Designing a small helical binder for very short patch repair endonuclease

How can a small protein hold on to a surface that is partly greasy and partly charged? The site on this target, very short patch repair endonuclease, is mostly helical and mixes leucine, methionine, alanine and phenylalanine with arginine and lysine. A binder has to cover the nonpolar patches while leaving the positive charges access to water or polar partners.

The target sequence: MAKSSVNRKQRRSAAPDETPEALRSRTMRAVKSKDTGPEMIVRRFLHAAGLRYRLHDGRLPGKPDLVFPGRRVALFVHGCFWHQHPSCPAAARPKSSSDYWTRKLDGNVARDARHQDELKAAGWTVLVIWECDTRRPEMLAQLLMRLRT

The starting binder, 74 residues forming two helices: SKEEEKEELREFMEEVKEILMKAQKEDMNDFVDELKENPDVTDEDIQEVVEYFQDEMDVIKRDFDKFMKKLEKQ

Predicted complex (target, then binder):
């Protein structure tokens, strides 16, 4: 029986004419992939903690990953490379094609800063949790404490 | 006091651990429920999913214990 990594959510639904055995194999691969994105880790944790939130509210600057309207909190779950986590090994930039990567990544950082400033000016509390911190108990605890106060 | 603050933090961290465990159990139940909708799924397939999530919960416990041990040294 061959096993491979596949993205879990899109691969768990039955495809037309997929055999029961093929569906089972695809489902088991999704379970074993360990490809749980940082956003999903945060969402599962906060849901299990009993918090209610909206996802990706397009009306807010930066389309925060999670929005807590009653608390007026906008939460971003940032990939370390794509959003350039300071002093993080996962944010190391490629040496080749430096002009392309400089423009792309610096542009992301500038856009993040602008959106977060706009949110703050509109009265929102902005929280960020980085990808590398989503599996650290102390960082999740800190996040929960901030959301409950 | 310093001892009271440490105990309050310990209690909060135990709550955080239980929340993480709850999240894993809920995710496990979702996968098991999906598998059971397929009539060709065996008890062995379900057990394999259960064991995967039990292993993930053991990792959470280990990571939590490492943090708490580090905290008590301070």
């Amino acid at each position: 029986m061959a096993k491979s990594s596949v993205n879990r959510k899109q691969r768990r639904s039955a495809a037309p004419d997929e055999t029961p055995e093929a569906l089972r194999s695809r489902t088991m691969r999704a379970v074993k992939s360990k490809d749980t994105g940082p956003e999903m880790i945060v969402r599962r944790f906060l849901h299990a903690a009993g918090l209610r939130y909206r996802l990706h509210d397009g009306r807010l600057p930066g389309k925060p990953d999670l929005v807590f309207p009653g608390r007026r909190v906008a939460l971003f779950v940032h990939g370390c490379f794509w959003h350039q986590h300071p002093s993080c090994p996962a944010a190391a930039r490629p040496k080749s094609s430096s002009d392309y990567w400089t423009r792309k990544l610096d542009g992301n950082v500038a856009r993040d800063a602008r959106h977060q400033d706009e949110l703050k000016a509109a009265g929102w509390t902005v929280l960020v949790i980085w990808e590398c911190d989503t599996r650290r108990p102390e960082m999740l605890a800190q996040l929960l404490m901030r959301l409950r106060t | 006091s310093k001892e009271e603050e440490k105990e309050e933090l310990r209690e909060f961290m135990e709550e955080v651990k239980e929340i993480l465990m709850k999240a894993q159990k809920e995710d496990m139940n979702d996968f098991v429920d999906e598998l059971k909708e397929n009539p060709d799924v065996t008890d062995e397939d379900i057990q394999e999913v259960v064991e995967y999530f039990q292993d993930e919960m053991d990792v959470i416990k280990r990571d939590f214990d490492k943090f708490m041990k580090k905290l008590e040294k301070q």

Every structure and outcome here is a computer prediction, with nothing measured. Each round makes replacements in the best design so far and is compared with it.

Q: Is the E15T variant predicted to lose affinity for the target?

A: Yes, affinity is predicted to fall. Glu15, in the binder's first helix, forms a salt bridge with target Arg148. Threonine is short and uncharged, so losing that pairing is a likely cause, though the variant cannot be placed reliably on the target. Glu15 stays.

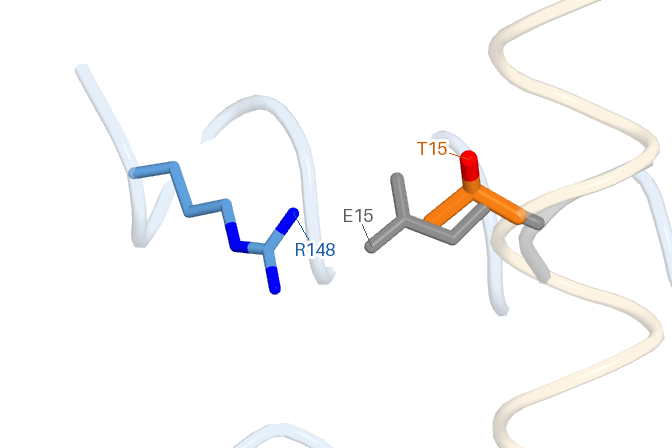
E15T beside target Arg148, with the old side chain gray, the new one orange and target residues blue. Here and below, any dashes link polar atoms that lie close in one sampled model; only those that persist from model to model count as bonds in the text.

Q: Is the L35F variant expected to gain or lose affinity?

A: Neither, as predicted affinity stays about the same. Binder Leu35, late in the first helix, rests against target Thr27, and phenylalanine reaches Val31 as well. There seems to be room for a ring but no reward for it, so Leu35 stays.

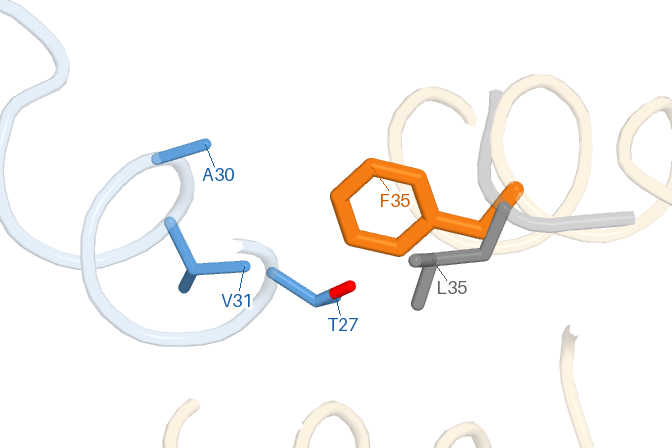
L35F near target Thr27, Ala30 and Val31, with the old binder laid onto the new pose.

Q: Do F31N, D45Y, F64L and F67D together make a better binder in the prediction?

A: No, a worse one is predicted, with no dependable pose. Binder Phe31 and Phe67 lose the rings that lie against target Val31 and Glu138, and binder Asp45 loses the charge that pairs with target Arg24. The new Asp67 could also repel that glutamate. No single replacement can be blamed, and none is kept.

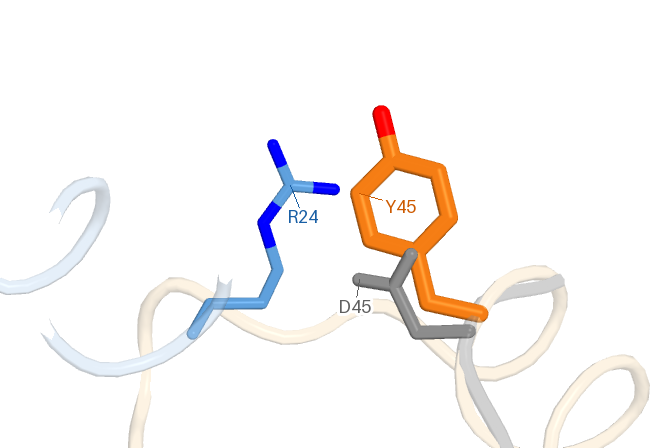
D45Y beside target Arg24, with the variant laid onto the earlier design's pose.

Q: Is the E48N variant predicted to be a poorer binder than the best design so far?

A: Yes, it is predicted to be poorer. Glu48, in the binder's second helix, leans on target Met28. Asparagine is shorter and less comfortable in a helix, which may matter, but with the variant's placement uncertain, the contacts do not settle the cause. Glu48 remains.

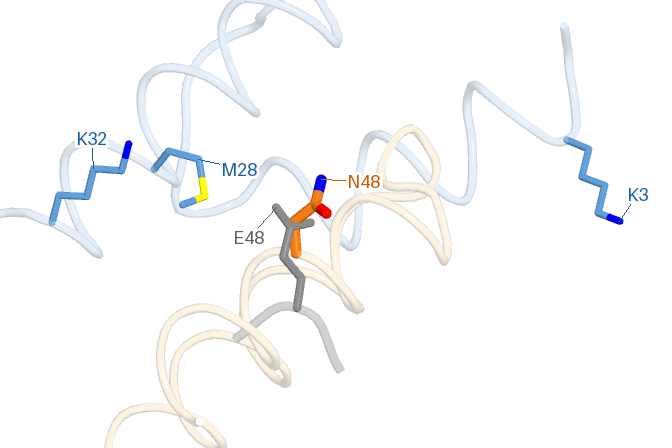
E48N with target Lys3, Met28 and Lys32.

Q: Is the combination of V16T, D30N, E34D and L35F a gain or a loss for predicted binding?

A: Seemingly a loss, and the model finds no convincing pose. Binder Val16 sits against target Phe45 and Ala141, where threonine would bring a hydroxyl into greasy surroundings. That makes it a suspect, since binder Asp30 and Glu34 hardly engage the target and L35F alone is neutral. The set is dropped.

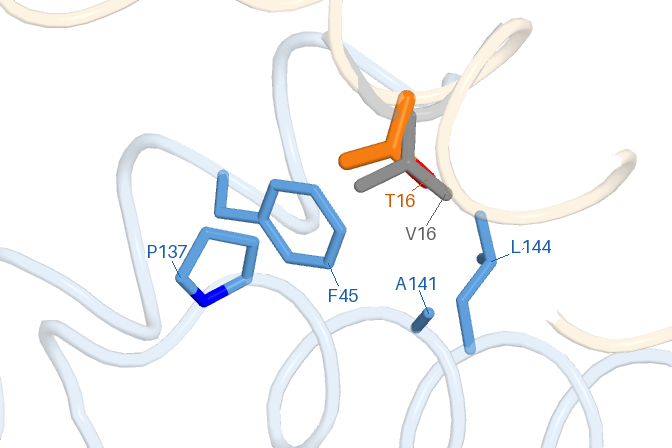
V16T among target Phe45, Pro137, Ala141 and Leu144, with the variant laid onto the earlier design's pose.

Q: Is the E34F variant worth pursuing for binding?

A: Not for binding, which is predicted to be about unchanged. Binder Glu34 only grazes target Arg12 and Thr27, and phenylalanine finds no lasting partner. A ring with nothing to cover presumably adds little, so Glu34 stays.

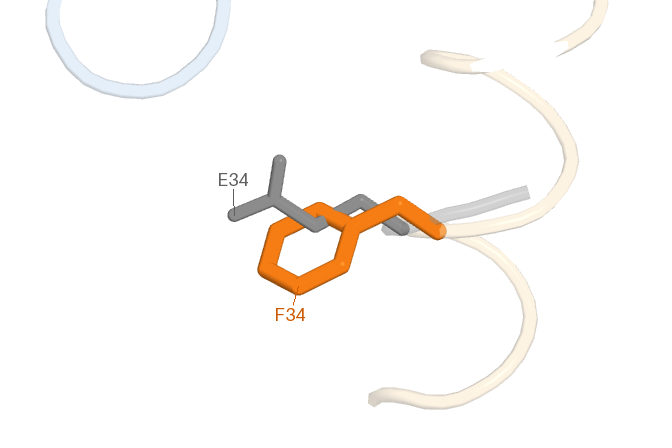
E34F with the old binder laid onto the new pose and no target residue close enough to draw.

Q: Is the variant with E15W, I19Y, A23Q and F31D expected to lose affinity?

A: Yes, a loss is predicted, and its position on the target is unresolved. Binder Glu15 again gives up its charge, and Phe31 trades a ring for an acid. Binder Ile19 nestles against target Phe45, Ala48 and Ala49, with binder Ala23 nearby, so larger side chains may crowd this patch. All are discarded.

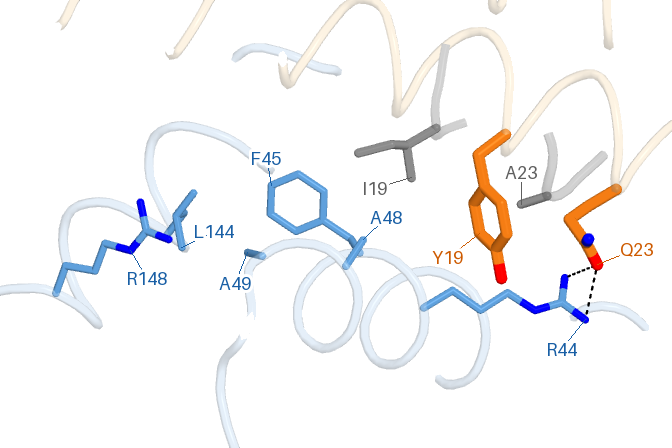
I19Y and A23Q near target Arg44, Phe45, Ala48 and Ala49.

Q: Are V16P, F31L, F53Y and F67W together predicted to raise or lower affinity?

A: They are predicted to lower it greatly, with no trustworthy pose. Proline lacks the backbone hydrogen a helix needs, so it could distort the binder where Val16 meets target Phe45 and Ala141. The other replacements alter contacts with target Val31 and Glu138 and may contribute. None is carried forward.

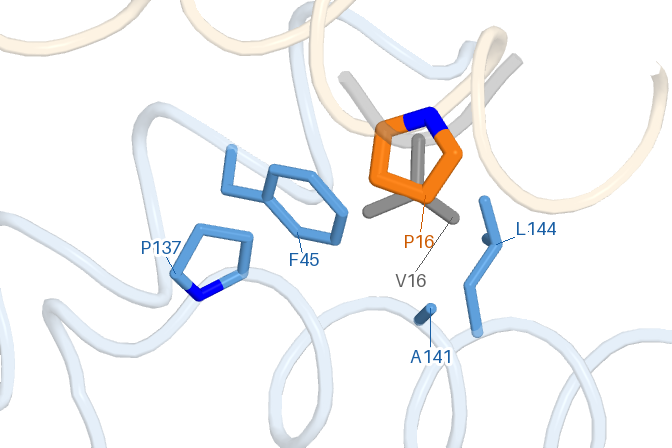
V16P among target Phe45, Pro137, Ala141 and Leu144.

Q: Do L20V, A23R, Y52F and F64R make a better binder in the prediction?

A: No, a far worse one is predicted, and it cannot be placed with confidence. Binder Leu20 contacts target Phe45 and Leu140, while binder Tyr52 contacts target Val31 and Lys32. Both are altered, and the new arginines bring positive charge toward an already basic site, a plausible but untested cause. The starting design stands.

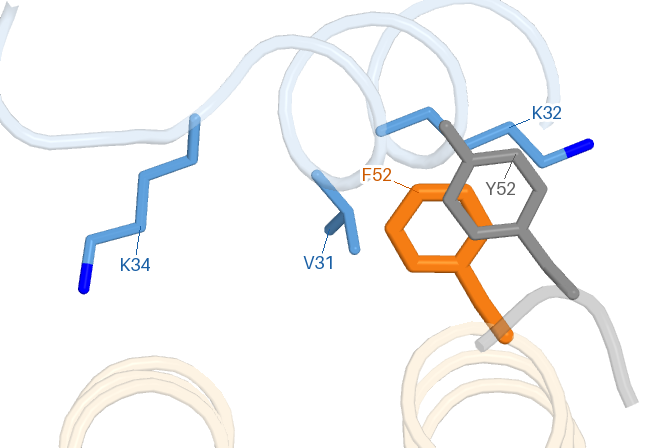
Y52F beside target Val31, Lys32 and Lys34.

Q: Is the L20S variant predicted to be a poorer binder than the best design so far?

A: No, it is predicted to be a far better binder. Binder Leu20 presses against target Phe45 and Leu140, whereas serine only brushes them, and binder Val16 now reaches Leu140. Leucine looks like the natural choice for a greasy patch, but its bulk may keep the helix from settling. L20S becomes the best design so far.

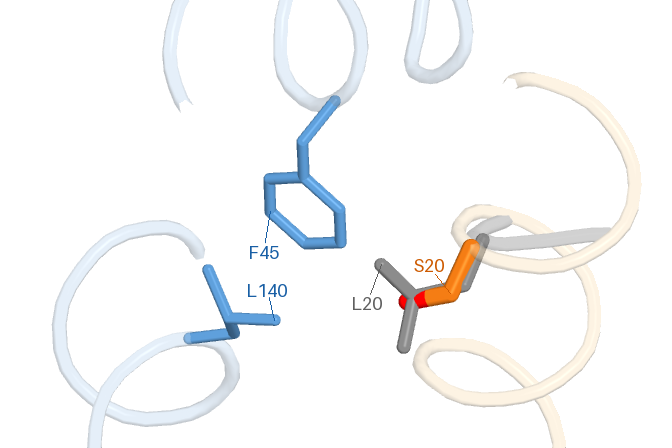
L20S beside target Phe45 and Leu140.

Q: Are S20T and F64Y together a gain or a loss for predicted binding?

A: Seemingly a large loss. Binder Thr20 lacks even serine's light touch on target Phe45 and Leu140, while binder Tyr64 meets target Pro137 as phenylalanine does. The added methyl or hydroxyl may fit badly, but these small contact changes do not explain so large a drop. Neither is kept.

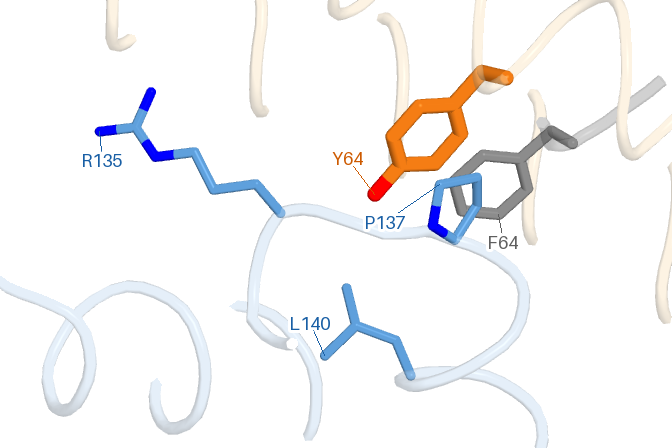
F64Y near target Arg135, Pro137 and Leu140.

Q: Is the variant with F12W and D45Y worth pursuing?

A: No, it is predicted to bind far worse. Binder Phe12 covers target Ala141, Leu144 and Met145. Tryptophan still meets the latter pair and hydrogen-bonds to the Ala141 backbone. Binder Tyr45 stays against target Arg24 but swaps the salt bridge for a hydrogen bond to the target's Pro20 backbone. The pose shifts, and binder Asp63 leaves target Pro137, suggesting that the added bulk costs more than the new bonds repay. Both are dropped.

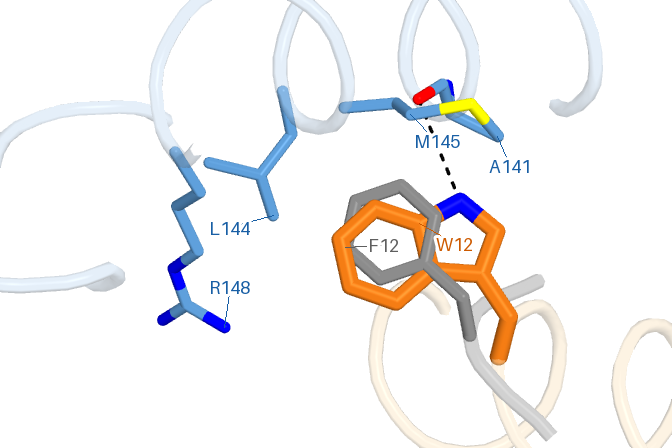
F12W among target Ala141, Leu144, Met145 and Arg148.

Q: Is the variant with F31V and D45Q expected to lose affinity?

A: No, it is predicted to gain affinity. At binder position 31, the ring against target Ala30 and Val31 gives way to a valine against target Lys34. Binder Gln45 abandons the Arg24 salt bridge and skims target Arg26 and Thr27. The pose shifts, and binder Leu35 leaves Thr27. The contacts do not explain the gain, though the binder may simply sit better. Both replacements are carried forward.

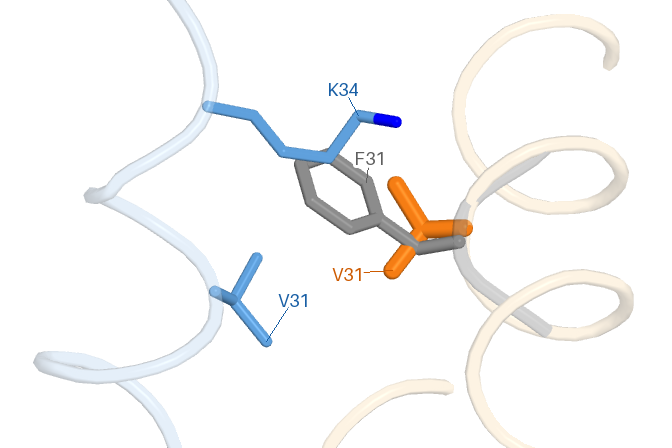
F31V near target Val31 and Lys34, with the old binder laid onto the new pose.

Q: Are F12L, E15D, A23T and Y52M predicted to raise or lower affinity?

A: They are predicted to lower it greatly. The binder lands in a different pose, with its Leu12 off the target and its Asp15 paired with target Arg44 instead of Arg148. Binder residue 23 moves from target Arg44 to Pro38, and residue 52 from target Met28 to Ala92, Arg93 and Pro94. Shortening both Phe12 and Glu15 may release the first helix. The set is dropped.

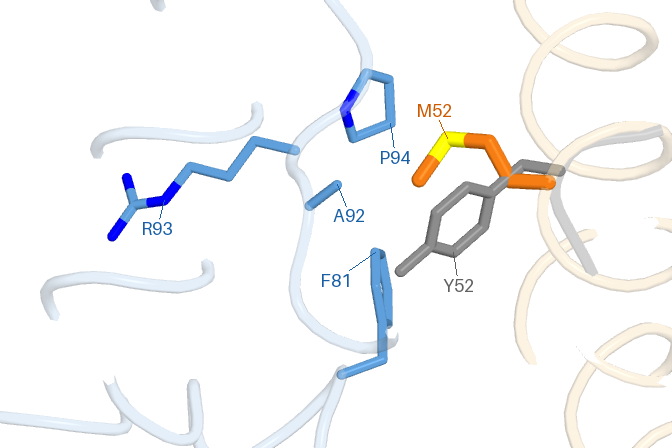
Y52M near target Phe81, Ala92, Arg93 and Pro94, with the old binder laid onto the new pose.

Q: Do M28A, T42S, E48S and E56D make a better binder in the prediction?

A: Yes, they are predicted to. Binder Ala28 and Ser42 have no persistent target contact, Ser48 gives up a salt bridge with target Arg24, and Asp56 preserves one with target Arg135. Elsewhere, binder Asp30 pairs with target Arg44, binder Val31 meets target Met28, and binder Glu34 meets target Val31. Trimming may let these contacts form, though the credit cannot be divided. This becomes the best design so far.

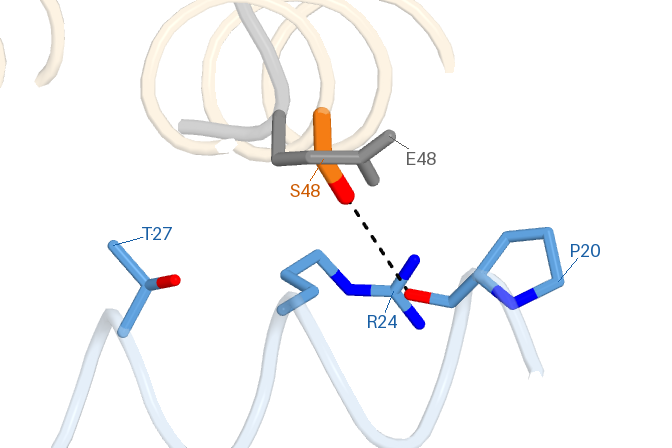
E48S near target Pro20, Arg24 and Thr27.

Q: Is the variant with A23M and E44R predicted to be a poorer binder?

A: Yes, far poorer in the prediction, with no settled pose. Binder Ala23 lies against target Arg44, where methionine may not fit. Binder Glu44 touches target Leu23, and arginine would reverse its charge beside an arginine-rich helix. Neither is kept.

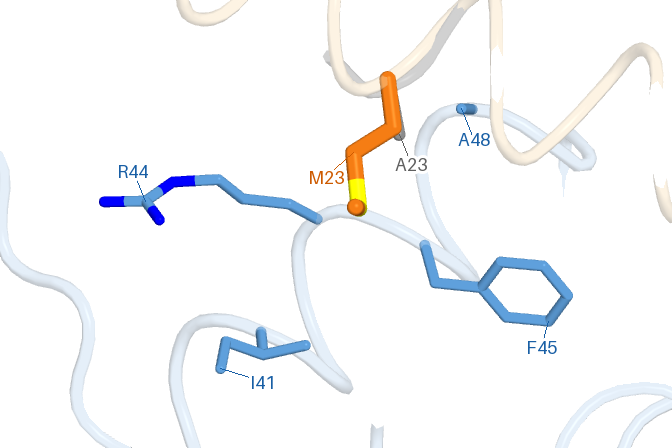
A23M among target Ile41, Arg44, Phe45 and Ala48.

Q: Are D27N, E34Q, E44W and F64L a gain or a loss for predicted binding?

A: Seemingly a large loss, with the placement left uncertain. Binder Asp27 forms salt bridges with target Lys34 and Arg44, which asparagine cannot. Binder Glu34, hydrogen-bonded to target Ser33, and binder Glu44 also lose their charges, while binder Phe64 loses its ring against target Pro137. Removing so much negative charge probably hurts at this basic site. All are discarded.

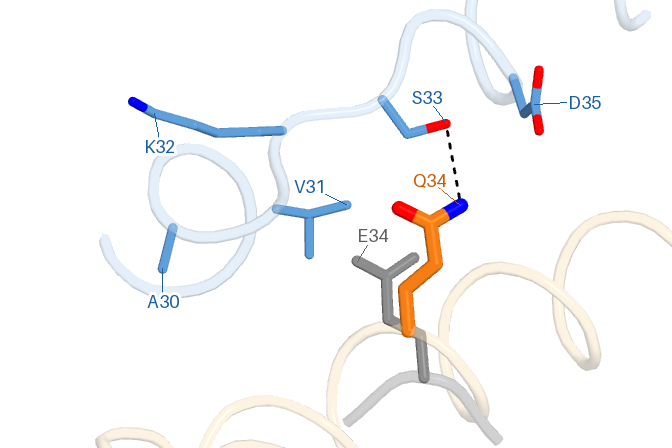
E34Q near target Val31, Lys32 and Ser33.

Q: Is the variant with E15W, A23I, Q45W and D63I worth pursuing?

A: No, it is predicted to bind far worse and has no reliable pose. Binder Glu15 can no longer pair with target Arg148, nor Gln45 make its present hydrogen bond to target Thr27. Isoleucines replace binder Ala23 and Asp63, against target Arg44 and Pro137. Grease in place of small or polar groups seems a poor trade, and the set is dropped.

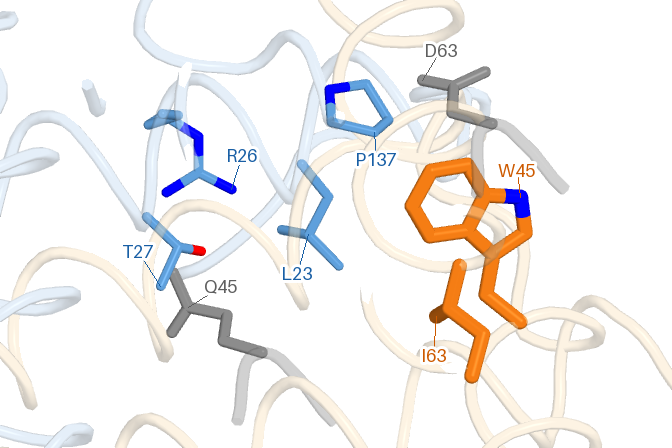
Q45W and D63I near target Leu23, Arg26, Thr27 and Pro137, with the variant laid onto the earlier design's pose.

The best design overall carries L20S, M28A, F31V, T42S, D45Q, E48S and E56D. It is predicted to bind far better than the start, with a confidently modelled interface.

Its sequence: SKEEEKEELREFMEEVKEISMKAQKEDANDVVDELKENPDVSDEQIQSVVEYFQDDMDVIKRDFDKFMKKLEKQ

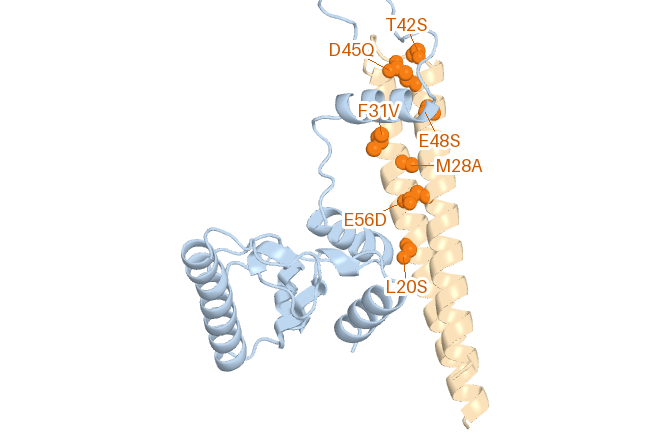
The final complex, with the target pale blue, the binder pale orange and side chains that differ from the start as orange spheres.

What does this target want? The predictions favor a nonpolar face on the binder's first helix, with Phe12, Met13, Val16 and Ile19 covering the patch around target Phe45, Ala141 and Leu144. Beside them, small side chains are favored. Serine at binder position 20 gives the only gain traced to a single replacement, and every variant enlarging Ala23 fares worse, though always alongside other changes.

Around that patch, the predictions favor acids facing the target's positive charges: binder Glu15 for Arg148, Asp27 for Lys34 and Arg44, Asp30 for Arg44, and Asp56 for Arg135. The salt bridges to target Arg24 appear dispensable. Binder Val31, Leu35, Gln45 and Val49 supply moderate-sized contacts around target Thr27 and Met28, while binder Phe64 and Phe67 rest on target Pro137 and Glu138.

The predictions argue against replacing Glu15 and, less directly, against added arginines, a polar group or proline at binder position 16, and large rings at binder position 45. No round that adds an aromatic ring brings a predicted gain.